A lysine on one of the target's helices sits at the heart of this binding site, ringed by side chains from a 120-residue nanobody. The target is a MoaD/ThiS family protein from Candidatus Heimdallarchaeota. Nothing here is measured: every structure and every outcome is a computed prediction.

Target sequence: MKIFVKVFATLRKKYPEVNDLNPLELDIDKDTTLAQLISKLGFEQEEVRIILVNGHKASLDDIIKEEMSIISLFPAVGGG

Starting nanobody: EVQLVESGGGLVQAGGSLRLSCAASGFTFRINNMYWYRQAPGKEREWVAAILTGGELNYADSVKGRFTISRDNSKNTVYLQMNSLKPEDTAVYYCNVLVRLSPGRYRDYWGQGTQVTVSS

Modelled complex:
């Protein structure tokens, strides 16, 4: 299953060559939860505060159902 | 080509220990995060443990304090030490890696799995 992941703010430090026009493109299993996706991308769950799936707020336990979904990850507010 | 081969599964009594191994090839092992998952009969596959390239270790709540993930970059091998095993740990255990194919493009790879059966 192909999906696209946008990472914002401090989360972009792990993926500095990726931007809004060129999101991460992932080919993953259809049974992947958002918590598993975050872990596979190398983030702690505490680093990710807001998750959007196709523009709608989602939770860590949600499974990505649709091919070509756009996942947006926003960090917890850090100092600085 | 990417290959992941798990071994070390078997039958063990509750309270016992097993050490799983996953031999990896076909990608640059030392720069990739490695993961263990498991799937019990009739259940969805669940994440168990991760070892990140920076040395950070993460565990599912259900295995914290009992399981230890480690890696040996010289052998391209990731391990799962499972102590204090319970019948609910019975599952097929899978090794997993998300490999970078090109900048911004990743693919998920899985091993064939190794069966762990914990009897009471």
């Amino acid at each position: 299953m192909k999906i696209f992941v946008k990472v914002f703010a401090t989360l972009r430090k792990k993926y500095p060559e990726v931007n809004d026009l060129n999101p991460l493109e992932l080919d993953i299993d259809k049974d992947t939860t958002l918590a598993q996706l975050i872990s596979k991308l190398g983030f702690e769950q505490e680093e990710v505060r807001i998750i959007l799936v196709n523009g709608h707020k989602a939770s860590l336990d949600d499974i990505i159902k649709e091919e070509m979904s756009i996942i947006s990850l926003f960090p917890a507010v850090g100092g600085g | 080509e990417v290959q992941l081969v798990e071994s070390g599964g078997g039958l063990v009594q509750a309270g016992g220990s097993l050490r799983l191994s996953c031999a990896a090839s076909g990608f640059t092992f030392r720069i990739n995060n490695m993961y263990w998952y498991r799937q019990a009969p009739g259940k969805e596959r669940e994440w168990v443990a991760a070892i990140l390239t920076g040395g950070e270790l993460n565990y599912a709540d259900s295995v914290k304090g009992r399981f230890t993930i480690s890696r040996d970059n010289s052998k391209n091998t990731v391990y799962l030490q499972m102590n204090s095993l319970k019948p609910e740990d019975t599952a097929v255990y899978y090794c997993n890696v998300l490999v970078r194919l090109s900048p911004g493009r990743y693919r998920d790879y899985w091993g064939q799995g190794t069966q762990v059966t914990v009897s009471s």

Residues are numbered sequentially along each chain, with no antibody numbering scheme. The lysine is the target's Lys40. The nanobody's Tyr35 and Leu98 rest against it, Asn96 hydrogen bonds to it, and Asp108 forms a salt bridge with it. Nearby, the nanobody's third binding loop, CDR3, runs alongside a target strand, making backbone hydrogen bonds with that strand's Glu25 and Asp27. Each round mutates the best design so far, the incumbent.

Assuming the binder acquires Y106V in round 1, the complex is predicted to be less stable. In the incumbent, Tyr106 of CDR3 lays its ring against the target's Tyr15 and Leu24 while its backbone pairs with the strand. Valine suits strands but may be too short to cover that patch. The variant has no reliable modelled position, so its contacts are unknown.

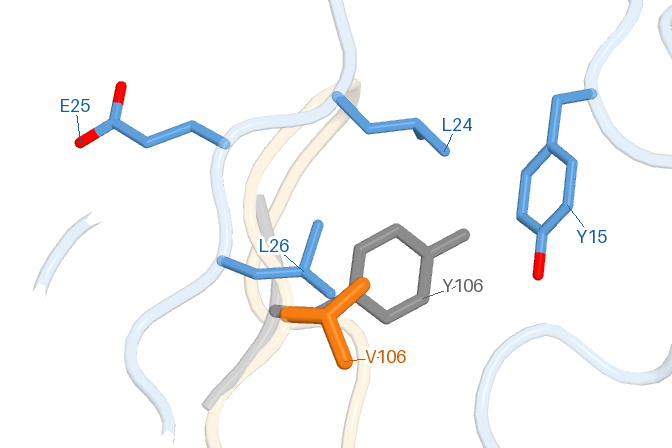
Y106V laid onto the earlier design's pose, with the old side chain gray, the new one orange, and target residues Tyr15, Leu24, Glu25 and Leu26 blue. Dashes in these pictures mark polar contacts in a single prediction; some don't hold up in repeat predictions, and the text doesn't count them.

In round 2's variant, N58H with Y106F, predicted recognition of the target is poorer than in the incumbent. The binder's Asn58, in CDR2, only grazes the target's Glu44, and phenylalanine at 106 keeps the ring while dropping the hydroxyl. Both changes look mild, yet the model cannot place the variant with confidence, and either could be responsible.

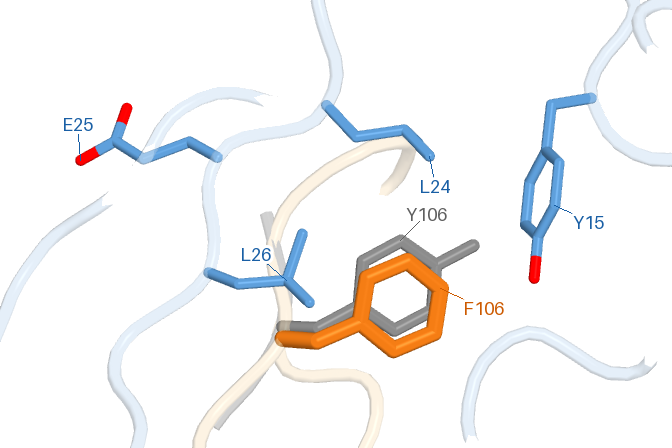
Y106F beside target residues Tyr15, Leu24, Glu25 and Leu26.

Round 3 tries Y35R. Put simply, it is expected to make the binder stick less tightly. Tyr35, in CDR1, hydrogen bonds to the backbone of the target's Ser39 and Lys40. Arginine would bring a long, positively charged side chain up against that lysine. Repulsion is plausible, though no dependable structure emerges to confirm it.

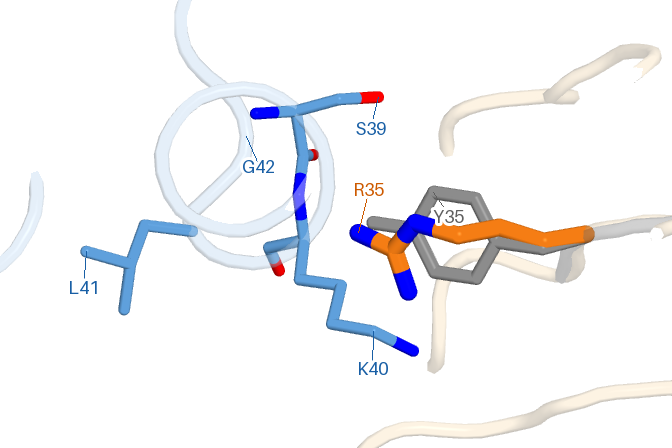
Y35R laid onto the earlier design's pose, near target residues Ser39, Lys40, Leu41 and Gly42.

By the model's reckoning, round 4's G104L variant is a stronger binder than the incumbent. Gly104 in CDR3 offers only a backbone hydrogen bond to the target's Glu25. Leucine keeps that bond and settles against Glu17, Val18 and Asn22 in a target loop, while the binder's Pro103 also comes to rest on Glu17. The binder's Arg105 loses its salt bridge to Glu25, but Asp108 no longer sits near the like charge of the target's Asp29. The newly covered loop surface probably explains the gain, and G104L is carried forward.

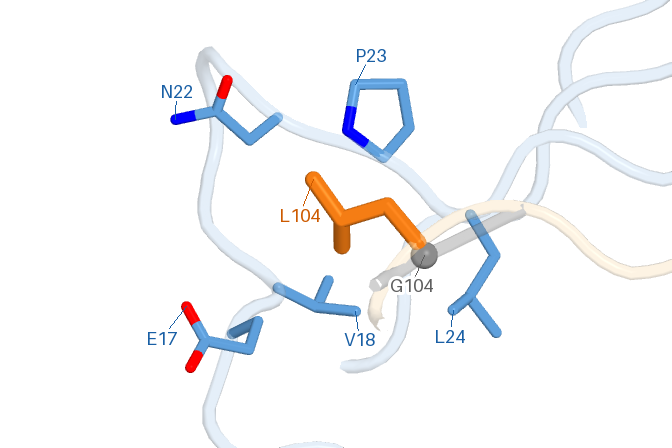
G104L among target residues Glu17, Val18, Asn22, Pro23 and Leu24.

If round 5's N58Q were made, predicted binding would be about the same. The binder's Asn58 now has no consistent contact with the target. Glutamine, one carbon longer, reaches the target's Glu44, but this touch between flexible polar side chains seems to be worth little. The incumbent stays.

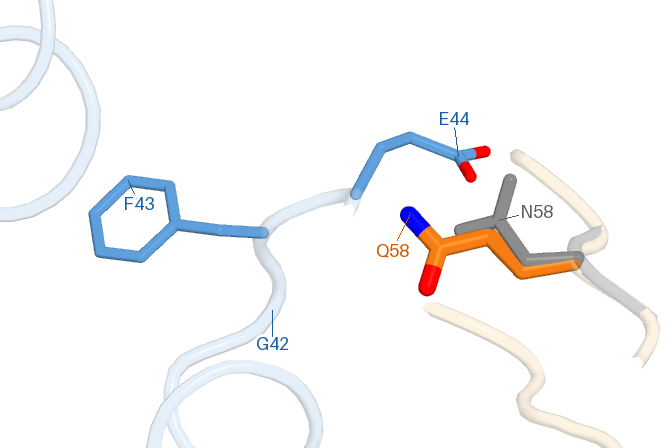
N58Q with the old binder laid onto the new pose, near target residues Gly42, Phe43 and Glu44.

If round 6's pair, R107K and D108E, is tested, it is expected to come out ahead of the incumbent. Both CDR3 mutations preserve charge. Lys107 still lies against the target's Asp27, though here without arginine's salt bridge. Glu108 keeps aspartate's backbone pairing with Asp27, its contact with Ile28 and its salt bridge to Lys40. It also leans on Lys40 and hydrogen bonds to the backbone of the target's Asp29, while the binder's framework residue Tyr37 gains a hydrogen bond to Lys40. Glutamate's extra reach is a tempting explanation, but neither mutation is tried alone. Both join the incumbent.

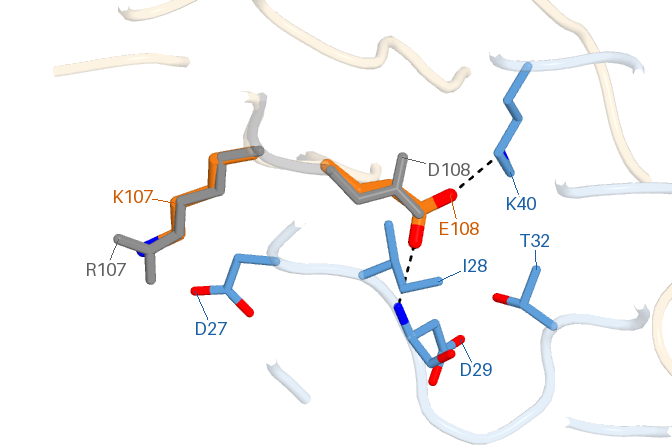
R107K and D108E with target residues Asp27, Ile28, Asp29, Thr32 and Lys40.

Assuming the binder takes on L98D and Y106F in round 7, the complex is predicted to be far less stable. In the incumbent, Leu98 of CDR3 lies against the target's Lys40, and Tyr106 now touches the target's Leu26 as well as Tyr15 and Leu24. Aspartate might seem a natural partner for lysine, but it sacrifices a greasy contact and may be costly to bury. With two changes and no trustworthy structure, that remains a guess.

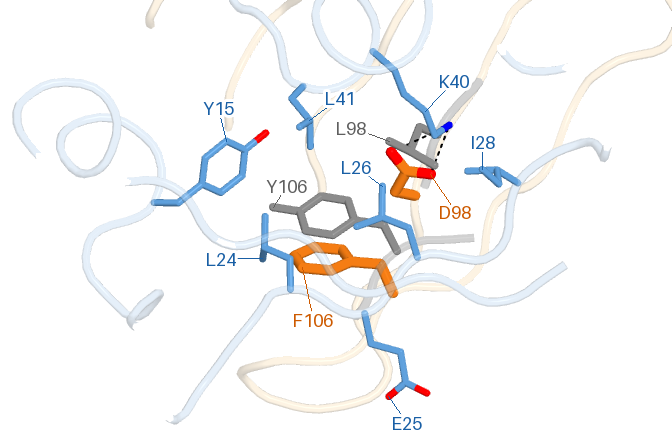
L98D and Y106F with target residues including Tyr15, Leu24, Leu26 and Lys40.

In round 8's variant, Y106F with E108Y, computed recognition of the target is far poorer than in the incumbent. No convincing arrangement of the two proteins appears. Tyrosine at 108 is bulky and cannot supply glutamate's salt bridge to the target's Lys40, which is a likely cost, although the missing hydroxyl at 106 could contribute.

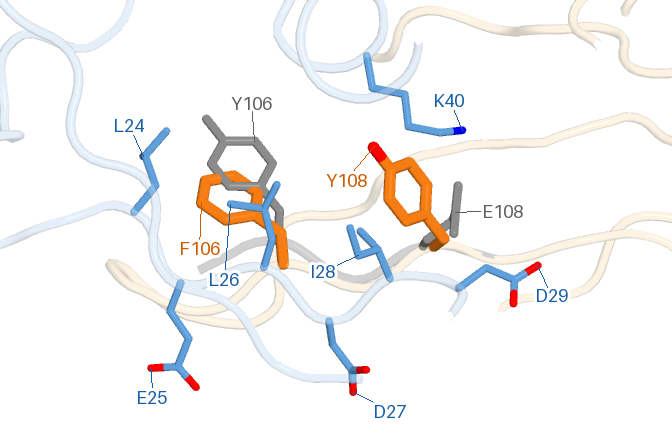
Y106F and E108Y laid onto the earlier design's pose, with target residues Leu24 through Asp29 and Lys40.

Round 9 brings P103L, which, put simply, is predicted to loosen the binder's grip. Proline and leucine at this CDR3 position both touch the target's Glu17, so the contacts do not explain the loss. Proline's rigidity may help hold the loop in shape.

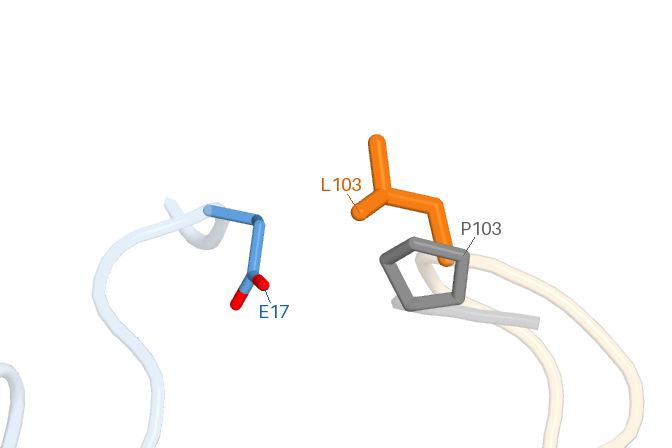
P103L next to the target's Glu17.

Round 10 tries N58Q on the updated incumbent, and by the model's reckoning the two bind about equally well. Glutamine brushes the target's Ser39, Gly42, Phe43 and Glu44, where asparagine has no lasting contact. Elsewhere, the binder's Tyr35 and Leu52 settle against Ser39 and Gly42 respectively, and its Glu56 forms a salt bridge with the target's Lys14. The added contacts bring no clear advantage, and Asn58 stays.

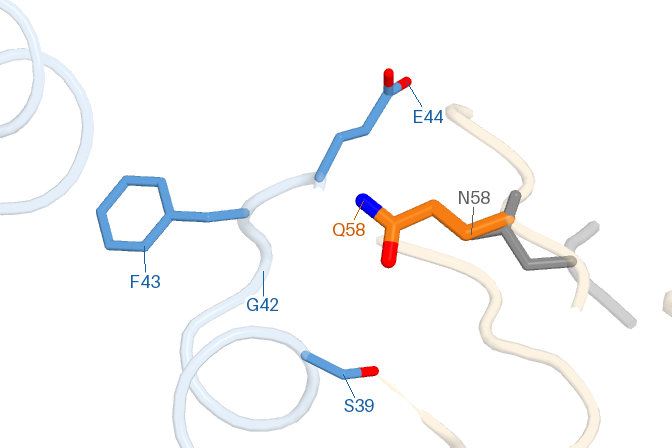
N58Q with target residues Ser39, Gly42, Phe43 and Glu44.

If round 11's L104P were made, binding is predicted to suffer badly. Proline retains a backbone hydrogen bond with the target's Glu25, but it touches Pro23 in place of Glu17, Val18 and Asn22. A new hydrogen bond from the binder's Tyr106 to Glu17 does not make up the difference. The compact ring probably covers too little of the target loop, and it may also strain CDR3.

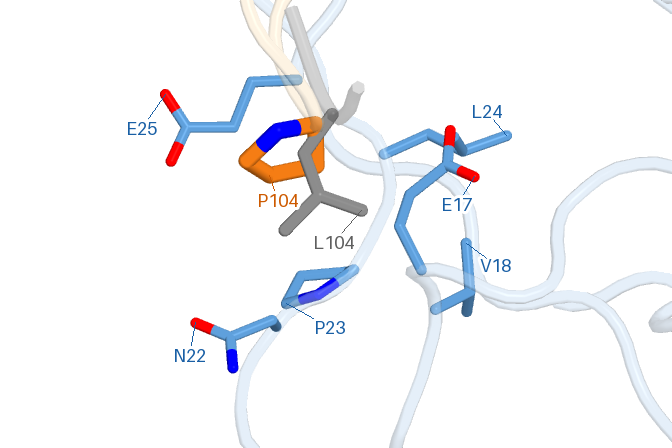
L104P with target residues Glu17, Val18 and Asn22 through Glu25.

Assuming the binder acquires Y106P in round 12, the modelled complex is far less stable. Tyr106 uses its backbone to bond with both Glu25 and Asp27 of the target. Proline has no amide hydrogen to donate and no aromatic ring, so it likely damages the strand pairing and the hydrophobic contact together. The model finds no secure placement for this variant.

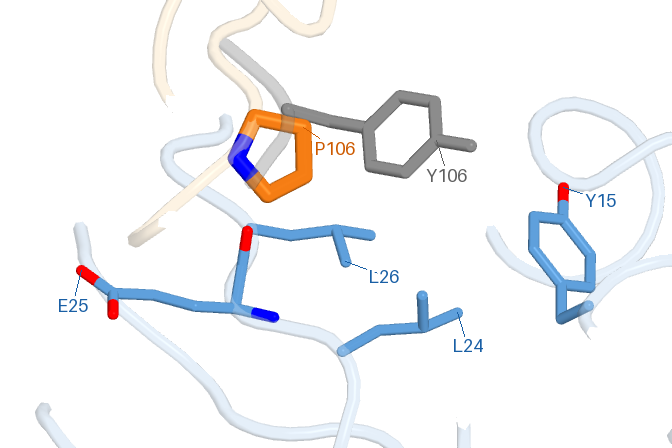
Y106P laid onto the earlier design's pose, beside target residues Tyr15, Leu24, Glu25 and Leu26.

In round 13's variant, L104R with E108Y, predicted recognition falls far below the incumbent's. Arginine puts a charge where leucine meets the target's Val18, and tyrosine removes the charge that pairs with the target's Lys40. The target's nearby Glu17 might have welcomed an arginine, but no reliable complex emerges, and the two effects cannot be separated.

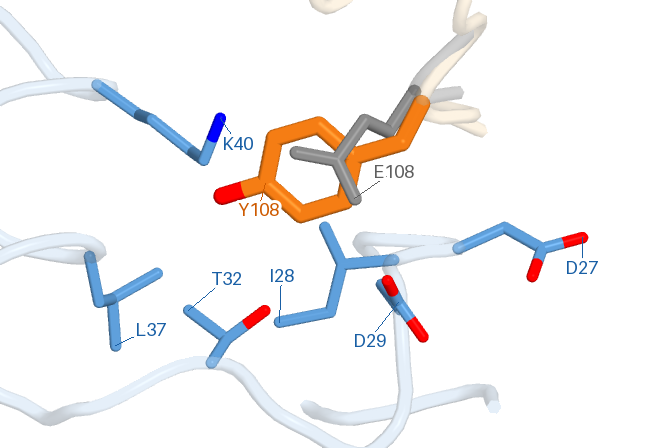
E108Y laid onto the earlier design's pose, with target residues including Asp27, Ile28, Asp29 and Lys40.

Put simply, round 14's L104I is expected to make the binder stick less tightly. Isoleucine keeps the backbone bond to the target's Glu25 and the contacts with Glu17 and Asn22, but misses Val18. The binder's Tyr35 picks up a contact with the target's Ser39. Isoleucine branches closer to the backbone than leucine does, which suggests that shape matters here as well as greasiness.

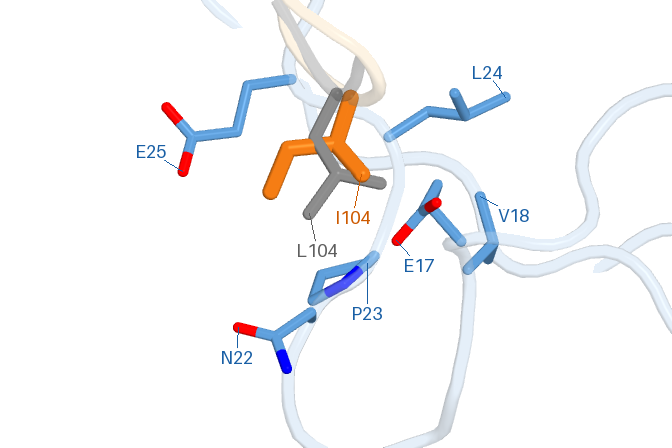
L104I with target residues Glu17, Val18 and Asn22 through Glu25.

By the model's reckoning, round 15's L104M and R105T together give a weaker binder than the incumbent. Methionine preserves leucine's contacts and adds the target's Pro23. Threonine, however, only skims the target's Glu25, whereas the incumbent's Arg105 lies against it and has by now regained their salt bridge. Losing that pairing may be the cost, though methionine's flexibility could matter too.

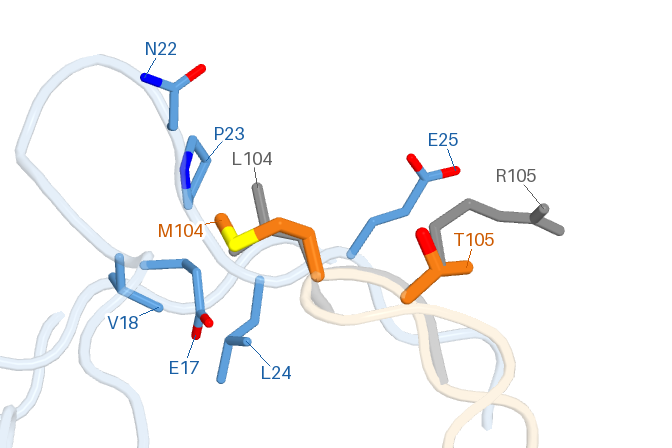
L104M and R105T with target residues Glu17, Val18 and Asn22 through Glu25.

If round 16's Y106I were made, the prediction is that binding would be compromised. Isoleucine maintains the strand pairing and still touches the target's Tyr15 and Leu24, but loses Leu26. Farther away, the binder's Tyr35 loses its hydrogen bonds to the backbone of the target's Ser39 and Lys40, while the binder's Tyr37 comes to lean on Lys40. A smaller side chain at 106 may change how the whole nanobody sits.

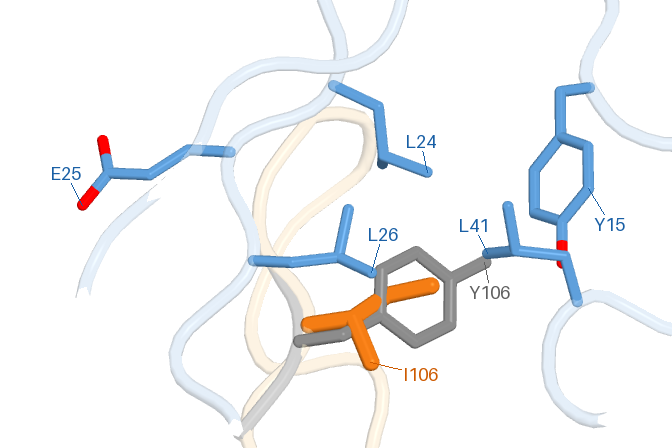
Y106I with target residues Tyr15, Leu24, Glu25, Leu26 and Leu41.

If round 17's N33F is tested, it is expected to come out far behind the incumbent. Asn33, in CDR1, makes only glancing contact with the target's Lys40 and Gly42. A phenyl ring could in principle fill such a gap, but the variant's position on the target becomes uncertain. There may be too little room for it.

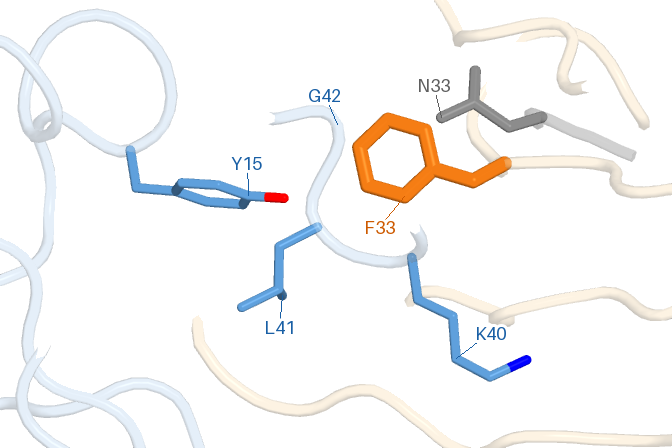
N33F near target residues Tyr15, Lys40, Leu41 and Gly42.

Assuming the binder acquires Y35H in round 18, the complex is predicted to be far more stable. Histidine still rests on the target's Lys40 and hydrogen bonds to its backbone, while giving up tyrosine's bond to Ser39. The binder's Asn96 also loses its bond to Lys40. In exchange, the framework's Arg45 gains a backbone hydrogen bond with the target's Gln36, and the binder's Trp47 and Leu52 meet the target's Ser39 and Gly42 respectively. The smaller ring plausibly lets this face of the nanobody sit closer to the helix. Y35H is carried forward.

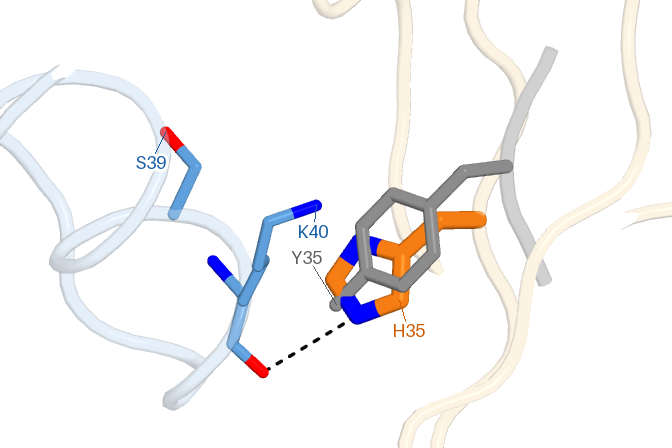
Y35H beside target residues Ser39 and Lys40.

In round 19's variant, R105H with E108Y, predicted recognition of the target is far poorer than in the incumbent. The binder's Arg105 and Glu108 form salt bridges with the target's Glu25 and Lys40 respectively. Largely neutral rings would probably forfeit both, though the variant yields no dependable structure in which to check.

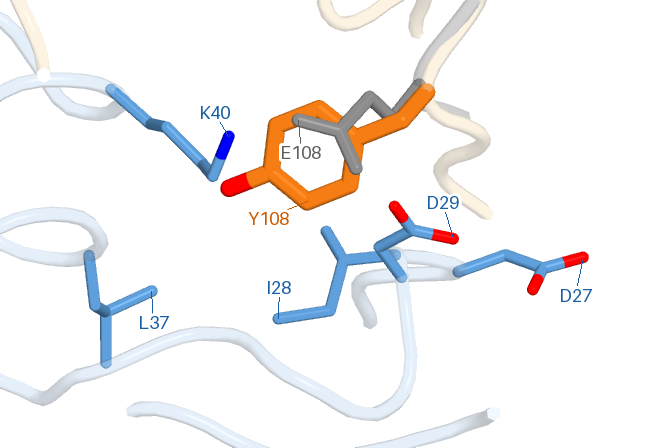
E108Y laid onto the earlier design's pose, with target residues Asp27, Ile28, Asp29, Leu37 and Lys40.

The best design overall is the one from round 18, carrying Y35H, G104L, R107K and D108E. It is predicted to bind far better than the starting nanobody, and its interface is modelled with confidence.

Final sequence: EVQLVESGGGLVQAGGSLRLSCAASGFTFRINNMHWYRQAPGKEREWVAAILTGGELNYADSVKGRFTISRDNSKNTVYLQMNSLKPEDTAVYYCNVLVRLSPLRYKEYWGQGTQVTVSS

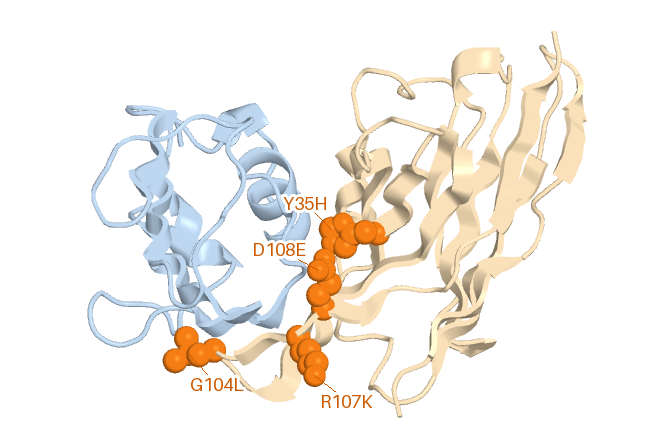
The whole final complex, with the target pale blue, the binder pale orange, and side chains that differ from the start as orange spheres.

What the predictions favor is a CDR3 that pairs its backbone with the target's Glu25 and Asp27 through positions 104, 106 and 108. Leucine is the best residue tried at 104, where it covers the target's Glu17, Val18 and Asn22. Tyrosine is preferred at 106, across the target's Tyr15, Leu24 and Leu26, and an acid at 108, glutamate in the best design, meets Lys40. Between them, the binder's positively charged Arg105 and Lys107 complement the acidic strand, with salt bridges to Glu25 and Asp27 respectively in the final model. Proline is favored over leucine at 103.

Around the target's Lys40, the predictions favor a close fit: a compact, hydrogen-bonding histidine at binder position 35, supported by Tyr37 and the hydrophobic Leu98. Asparagine and glutamine serve about equally at 58. The single changes to avoid are arginine at 35, phenylalanine at 33, proline or isoleucine at 104 or 106, and valine at 106. Aspartate at 98, phenylalanine at 106, tyrosine at 108 and the loss of arginine at 105 also deserve caution: they appear only in designs predicted to be weaker, though always alongside a second mutation.